# Changing a nanobody against the GlcT PRD domain

The target was the PRD domain of GlcT from Staphylococcus epidermidis.

Target sequence: DISVINKLINKSITIIETDLQHSIDKQTIQYQRFIRHIQFLIYRLTKGEYLEAQENFISMIKTMYPRSFNTAYKILKMIQREFSVYVYEAEIVYLTLHINHFEVQISSE

Starting nanobody, numbered sequentially along the chain: EVQLLESGGGEVQPGGSLRLSCAASGFTVSNYYMSWYRQAPGKQREWVSVIMPSGKTHYAESVKGRFTISRDNAKNTLYLQMSSLRAEDTAVYYCVRIRIYLEDGEWFIIDYWGQGTLVTVKP

Predicted structure:
Amino acid sequence: DISVINKLINKSITIIETDLQHSIDKQTIQYQRFIRHIQFLIYRLTKGEYLEAQENFISMIKTMYPRSFNTAYKILKMIQREFSVYVYEAEIVYLTLHINHFEVQISSE
Amino acid sequence: EVQLLESGGGEVQPGGSLRLSCAASGFTVSNYYMSWYRQAPGKQREWVSVIMPSGKTHYAESVKGRFTISRDNAKNTLYLQMSSLRAEDTAVYYCVRIRIYLEDGEWFIIDYWGQGTLVTVKP
């Protein structure tokens, strides 16, 4: 169980770094917040819990942050395959925001 | 107290134009993500357009090229200029304020909705 969580975190980071073509600075609070978010997402899935639907924001976020949205989608598909569950709704909005933060940081360096 | 008051809705012929207004009070519109959403009868609310504090705008694909979001900071008012209207644009249009907490909690929140203004495009 813990090894599965670490595997999913590592796969998520690999997806992000591959799409950004840049390593993520793991010494930032933004990285720590992202890792915590993934851990809580996985915890929610194991408990059968879901975030309140945020469908109102999906099309807006996809339009505003298309690259980060695509990366978030890849991460959610990877997690869905590993857990055999659906994880599309509100989770993609928040993952997109987290990934966009990394993209903005890298662009400003 | 935050208030959002929409106006400018009405009946219009296909191909026609309308300008929606959203008079805001209790906050400065240029400090927030301001957006228009719409809801057609029997359908879910859908995002139409957003203007960011920077002034950058984004549009849903279905309205891109036909609708223009703008604001007048001196009047603290948000606008939606609608052109080339179609029957599918018939809906109640809502002015909304969106907060984004990027530093502390990556959350999108629509924290205020206007009362809505009805736009009817005649068949």

All structures and binding effects here were computed from modelled complexes, and none was measured.

## Trial 1: I98L/D104E

Once I98L/D104E was introduced, the nanobody became a weaker binder in the prediction. In CDR3, L98 lay against target F57 and M60 as isoleucine had, while position 104 made no steady contact either way. Binder V50 and M52 lost target M60 and M64, respectively, which may have outweighed new framework contacts. The starting sequence remained the working design.

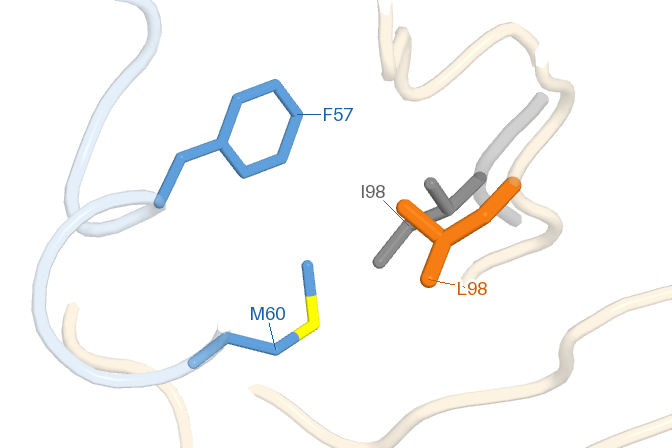
I98L beside target F57 and M60, with the old side chain gray, the new one orange and target residues blue. In every panel, a dashed line is a polar contact in that particular model; the text counts only contacts that most of the models share.

## Trial 2: I109W

When it came to I109W, predicted binding got worse. This CDR3 residue went from grazing target F57 to covering F57, M60, I61, V93 and Y94. However, the pose shifted, binder I98 lost F57, and binder F108 lost F57 and M60. The bulky indole probably displaced its neighbours from that hydrophobic patch. It was dropped.

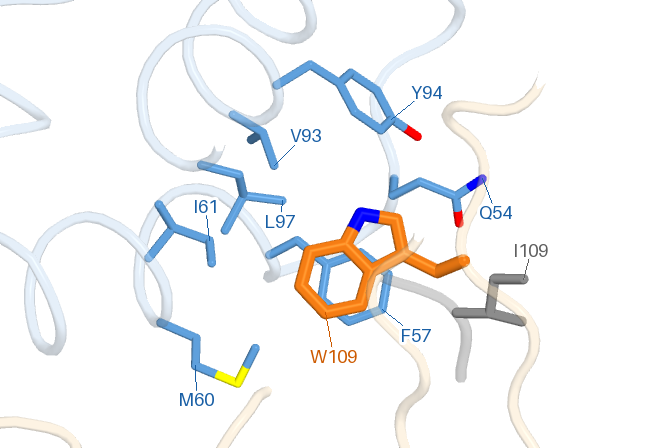
I109W among target F57, M60, I61, V93 and Y94.

## Trial 3: Y59Q

The Y59Q variant was predicted to bind about as well as the working design and was not kept. Tyrosine and glutamine at this CDR2 position both only brushed target T63, so the ring apparently contributed little.

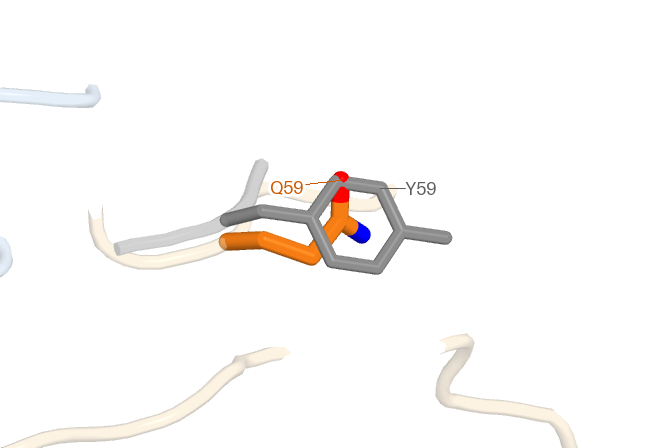
Y59Q, with no target residue near enough to draw.

## Trial 4: M52Y

Carrying M52Y, the binder was expected to attach with equal firmness. Tyrosine in CDR2 rested on target M64 just as methionine had, suggesting that either could supply the nonpolar surface needed there. M52 stayed.

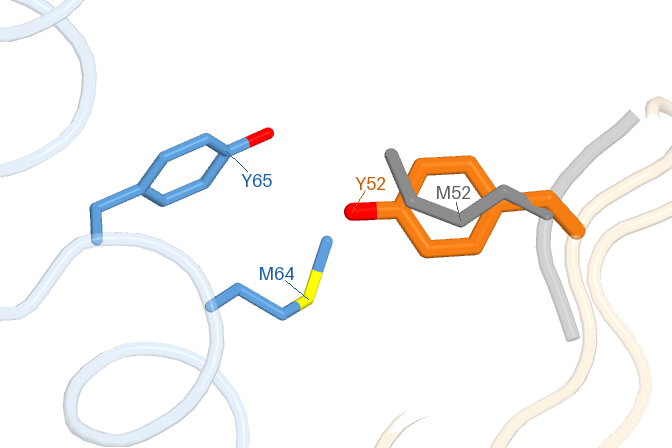
M52Y beside target M64 and Y65.

## Trial 5: D111S

With D111S introduced, the nanobody became a tighter binder in the model. The CDR3 aspartate had made no steady contact, whereas serine settled against target F57. A small, uncharged residue plausibly suited that aromatic surface better than a carboxylate, which prefers to stay in water.

The pose also moved. Binder V50 reached target M64, I100 reached target L97 and I109 reached target F57, while binder F108 left target F57, M60 and I61. The benefit may have come partly from this rearrangement. D111S entered the working design.

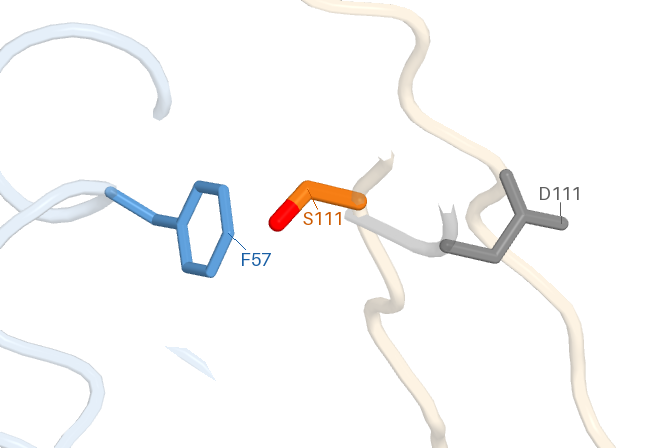
D111S next to target F57.

## Trial 6: W107P

As for W107P, modelled binding stayed where it was. The CDR3 tryptophan had covered target Y94, L97, H98 and H101. Proline kept Y94 and H98 and added a backbone hydrogen bond to Y94. New hydrogen bonds elsewhere, to target Y65 and R33, may have helped offset the smaller surface. The change was set aside.

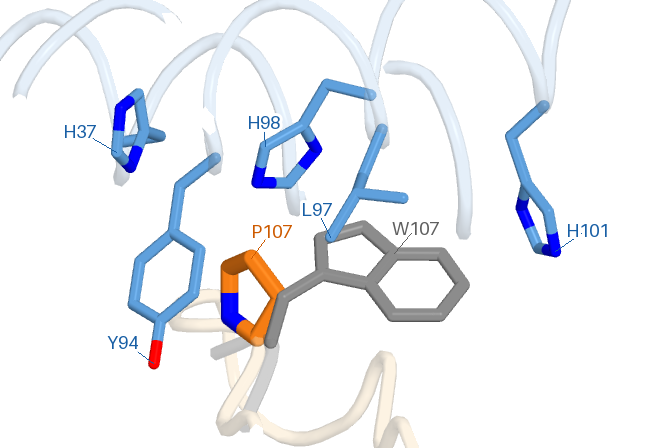
W107P with target H37, Y94, L97, H98 and H101.

## Trial 7: P53I

The P53I variant bound about equally in the prediction and was not adopted. Neither residue at this CDR2 position held a steady contact with the target, and small shifts elsewhere brought no net gain.

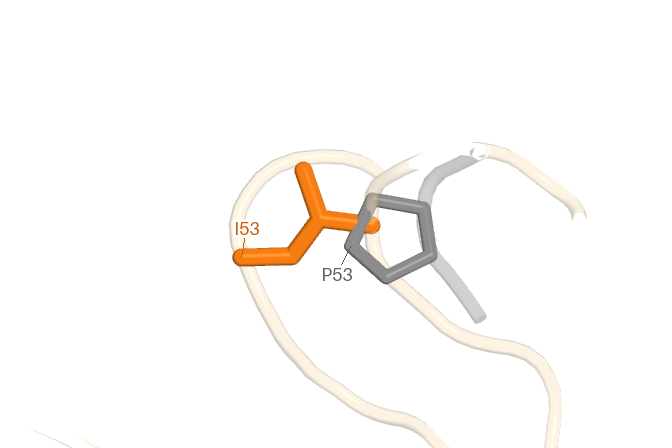
P53I, with no target residue within drawing range.

## Trial 8: I98F/G105T

Carrying I98F/G105T, the binder was predicted to attach less firmly. In CDR3, F98 kept isoleucine's partners, target F57 and M60, and T105 pressed on target R33 and R36, which glycine had only skimmed. Binder S111 lost target F57, and I109 lost target I61. Crowding by the ring or loss of glycine's flexibility could have been responsible. Neither change was kept.

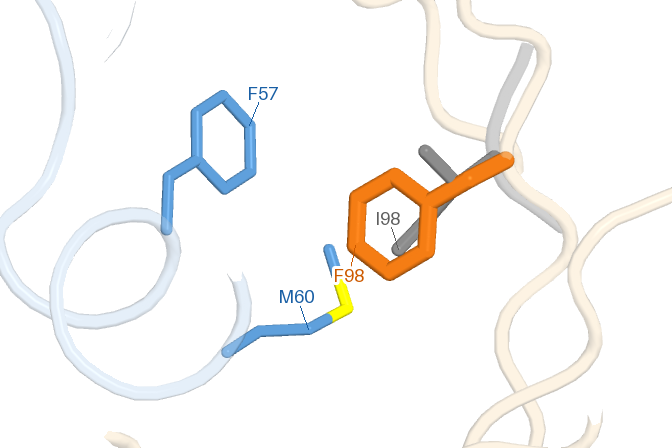
I98F against target F57 and M60.

## Trial 9: E106D

Once E106D was in place, the nanobody became a slightly tighter binder by prediction. The CDR3 glutamate had hardly touched target H37 and F40. Aspartate sat against H37 and formed hydrogen bonds to target H37 and H98. The charge was unchanged, so the shorter side chain probably placed its carboxylate better for the histidines. E106D joined D111S in the working design.

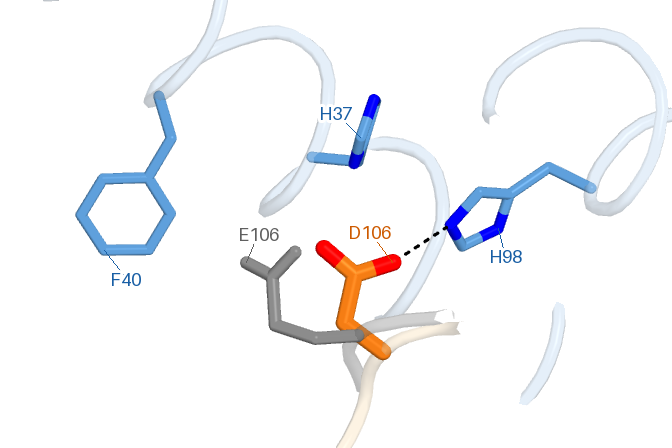
E106D near target H37, F40 and H98.

## Trial 10: D104N/I110E

When it came to D104N/I110E, computed binding held level. N104 only grazed target R36, where aspartate had had no steady partner, and position 110 stayed out of contact. Both CDR3 side chains seemed peripheral in this pose, and the pair was not retained.

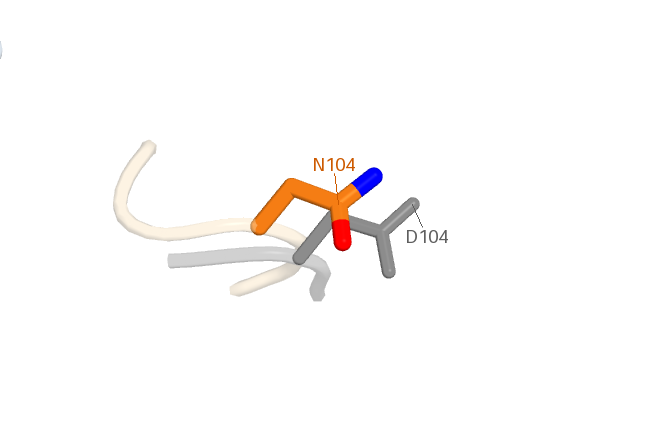
D104N, with no target residue close enough to show.

## Trial 11: I109V

The I109V variant was expected to bind about equally. The smaller CDR3 side chain still leaned on target F57, and its backbone gained a hydrogen bond to target Q54, while binder M52 lost target M64. Either branched hydrophobic residue seemed adequate, and I109 stayed.

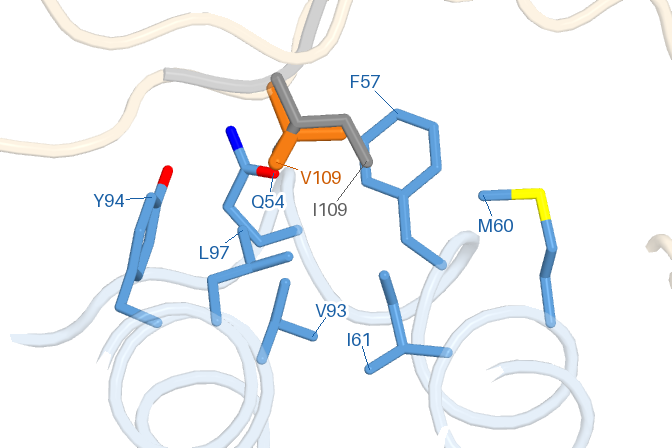
I109V with nearby target residues, including Q54 and F57.

## Trial 12: Y59Q

Carrying Y59Q, the updated working design was predicted to attach just as firmly. As in trial 3, both CDR2 side chains made only glancing contact with target T63. Tyrosine was retained.

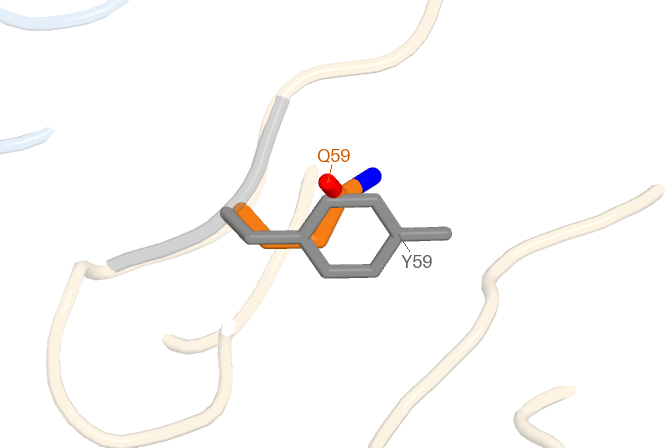
Y59Q, shown without target residues because none lay close enough.

## Trial 13: D106E/F108R

Once D106E/F108R was introduced, the modelled binder became neither tighter nor weaker. Restoring glutamate in CDR3 traded the hydrogen bonds to target H37 and H98 for contact with target F40. R108, like phenylalanine, only brushed target Y94. Arginine may have offset a small loss at 106, although its contacts did not show how. The working design was unchanged.

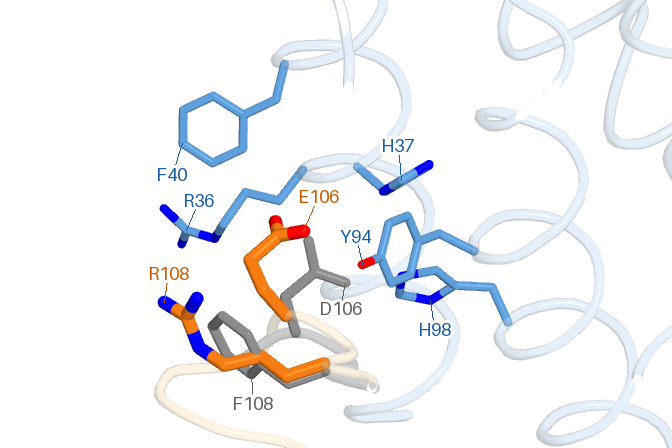
D106E/F108R with target R36, H37, F40, Y94 and H98.

## Trial 14: V50L

With V50L, predicted binding stayed put. Leucine in CDR2 touched target M60 and M64, as valine had. Binder D104 gained a salt bridge to target R33, but M52 lost target M64 and I98 lost target F57. The modest extra bulk seemed tolerable without being useful, so V50 remained.

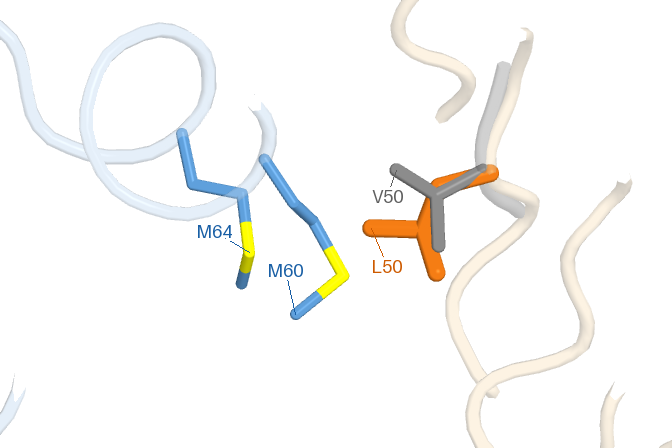
V50L against target M60 and M64.

## Trial 15: W107S

The W107S variant was predicted to bind worse and was discarded. Serine in CDR3 kept contact with target Y94 and formed hydrogen bonds to Y94 and H98, but gave up tryptophan's packing against target L97, H98 and H101. Binder D106 also lost its bonds to target H37 and H98. Since proline had been tolerated, the problem was probably a shortage of nonpolar contact more than the absence of a large aromatic ring.

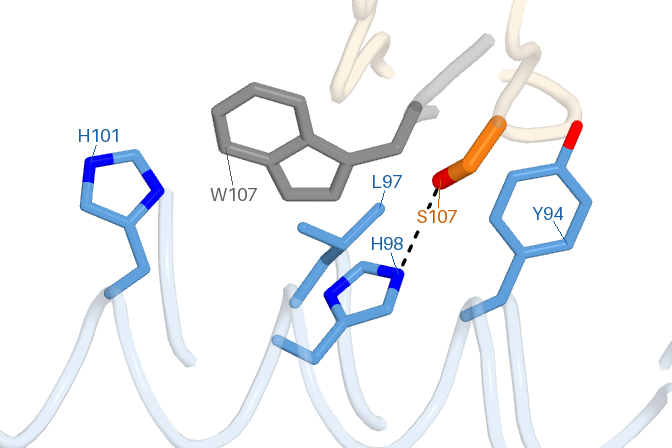
W107S facing target Y94, L97, H98 and H101.

## Trial 16: M52E/W107P

Carrying M52E/W107P, the binder was expected to hold on with equal firmness. E52 in CDR2 still lay on target M64, presumably through its methylene groups. P107 in CDR3 retained target Y94 and H98, while binder L102 took over target L97 and H101, perhaps covering for the missing tryptophan. The pair was not carried forward.

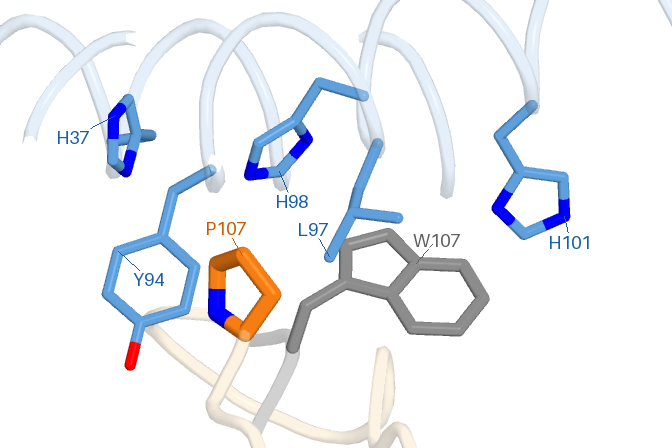
W107P alongside target H37, Y94, L97, H98 and H101.

## Trial 17: W107P/F108R

Once W107P/F108R went in, the nanobody became a tighter binder in the prediction. Of tryptophan's partners, proline kept target L97 and H98, while position 108 still only skimmed target Y94. Binder Y33 gained a hydrogen bond to target Y65, L102 moved from target R33 to H101, and the backbone of binder D104 bonded to R33. Binder D106 lost its histidine bonds, so those were apparently dispensable.

Neither CDR3 change could take the credit alone, since earlier variants containing one or the other had come out level. Together they may have reshaped the loop, though direct contacts did not explain the arginine's role. Both entered the working design.

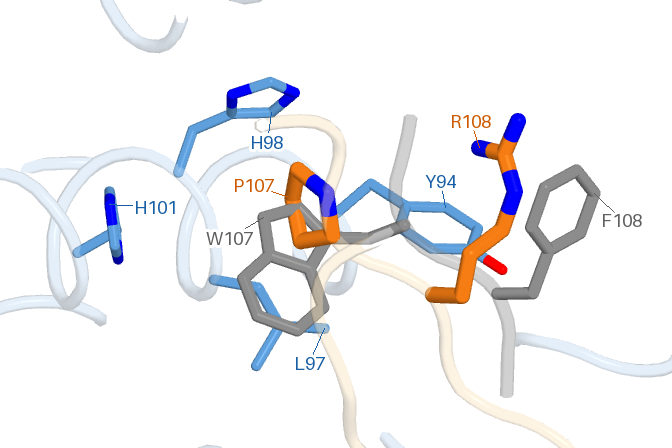
W107P/F108R with target Y94, L97, H98 and H101.

## Trial 18: P53I

As for P53I on this background, computed binding did not move. The CDR2 position again had no steady partner before or after. Binder P107 gained target H101, while Y33 lost its bond to target Y65. P53 stayed.

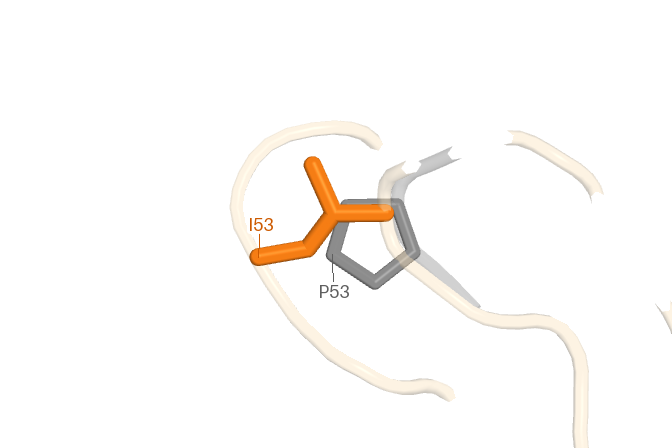
P53I, with no target residue near enough to appear.

## Trial 19: V50F

The V50F variant bound worse in the model and was dropped. Phenylalanine in CDR2 added target T63 to valine's M60 and M64 contacts, but binder M52 and H58 both lost M64, and Y33 lost its bond to target Y65. Given that leucine had been tolerated, the rigid ring was probably too bulky to share this surface.

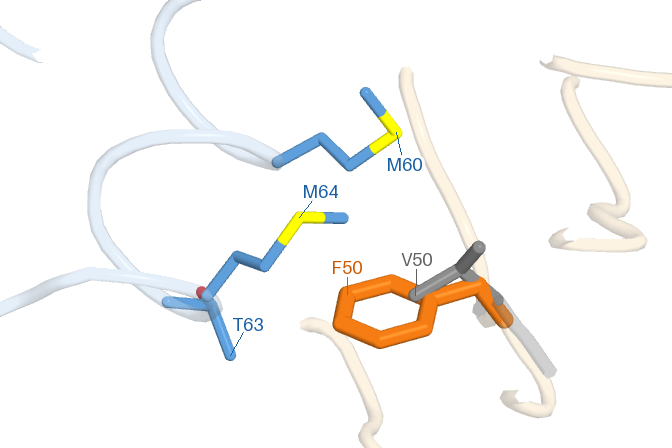
V50F against target M60, T63 and M64.

## The final design

The best design carried E106D/W107P/F108R/D111S. It was predicted to bind far better than the start, and its interface was modelled with confidence.

Final sequence: EVQLLESGGGEVQPGGSLRLSCAASGFTVSNYYMSWYRQAPGKQREWVSVIMPSGKTHYAESVKGRFTISRDNAKNTLYLQMSSLRAEDTAVYYCVRIRIYLEDGDPRIISYWGQGTLVTVKP

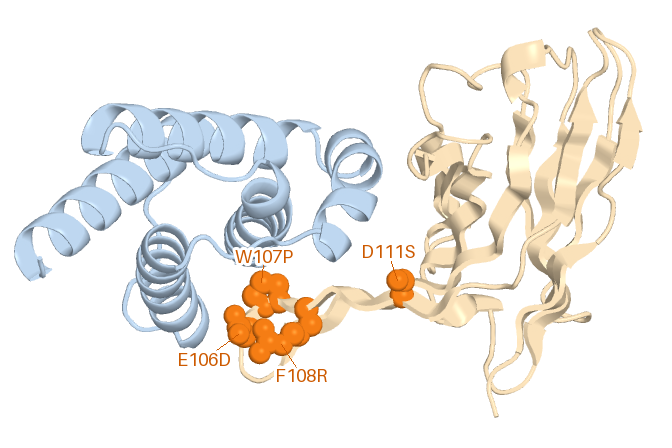
The final complex, with the target pale blue, the binder pale orange and the side chains of E106D/W107P/F108R/D111S as orange spheres.

## What this target wants from a binder

The predictions favored shared, largely nonpolar coverage of the target helix bearing F57, M60 and M64. Binder I98, I109 and S111 gathered around F57, while Y33, W47, V50, M52 and H58 covered the methionines, and framework Y37 bonded to the backbone of target N56. Moderate aliphatic side chains suited binder positions 50 and 109, and small, neutral serine suited 111. Isoleucine remained the safest choice at 98, although its replacements were only tested in pairs. Position 52 was permissive.

Against target L97, H98 and H101, the models favored nonpolar contact from binder I100, L102 and P107, with proline paying off only alongside R108. Acidic residues complemented the target's arginines, with binder D104 and D106 ending in salt bridges to R33 and R36, respectively. Aspartate's slight advantage at 106, however, was seen while it faced the histidines.

The predictions argued against large aromatics at binder positions 50 and 109 and against serine at 107, and changes at 53 and 59 offered nothing. Bigger side chains that touched more of the target still lowered predicted binding when their neighbours lost their hold.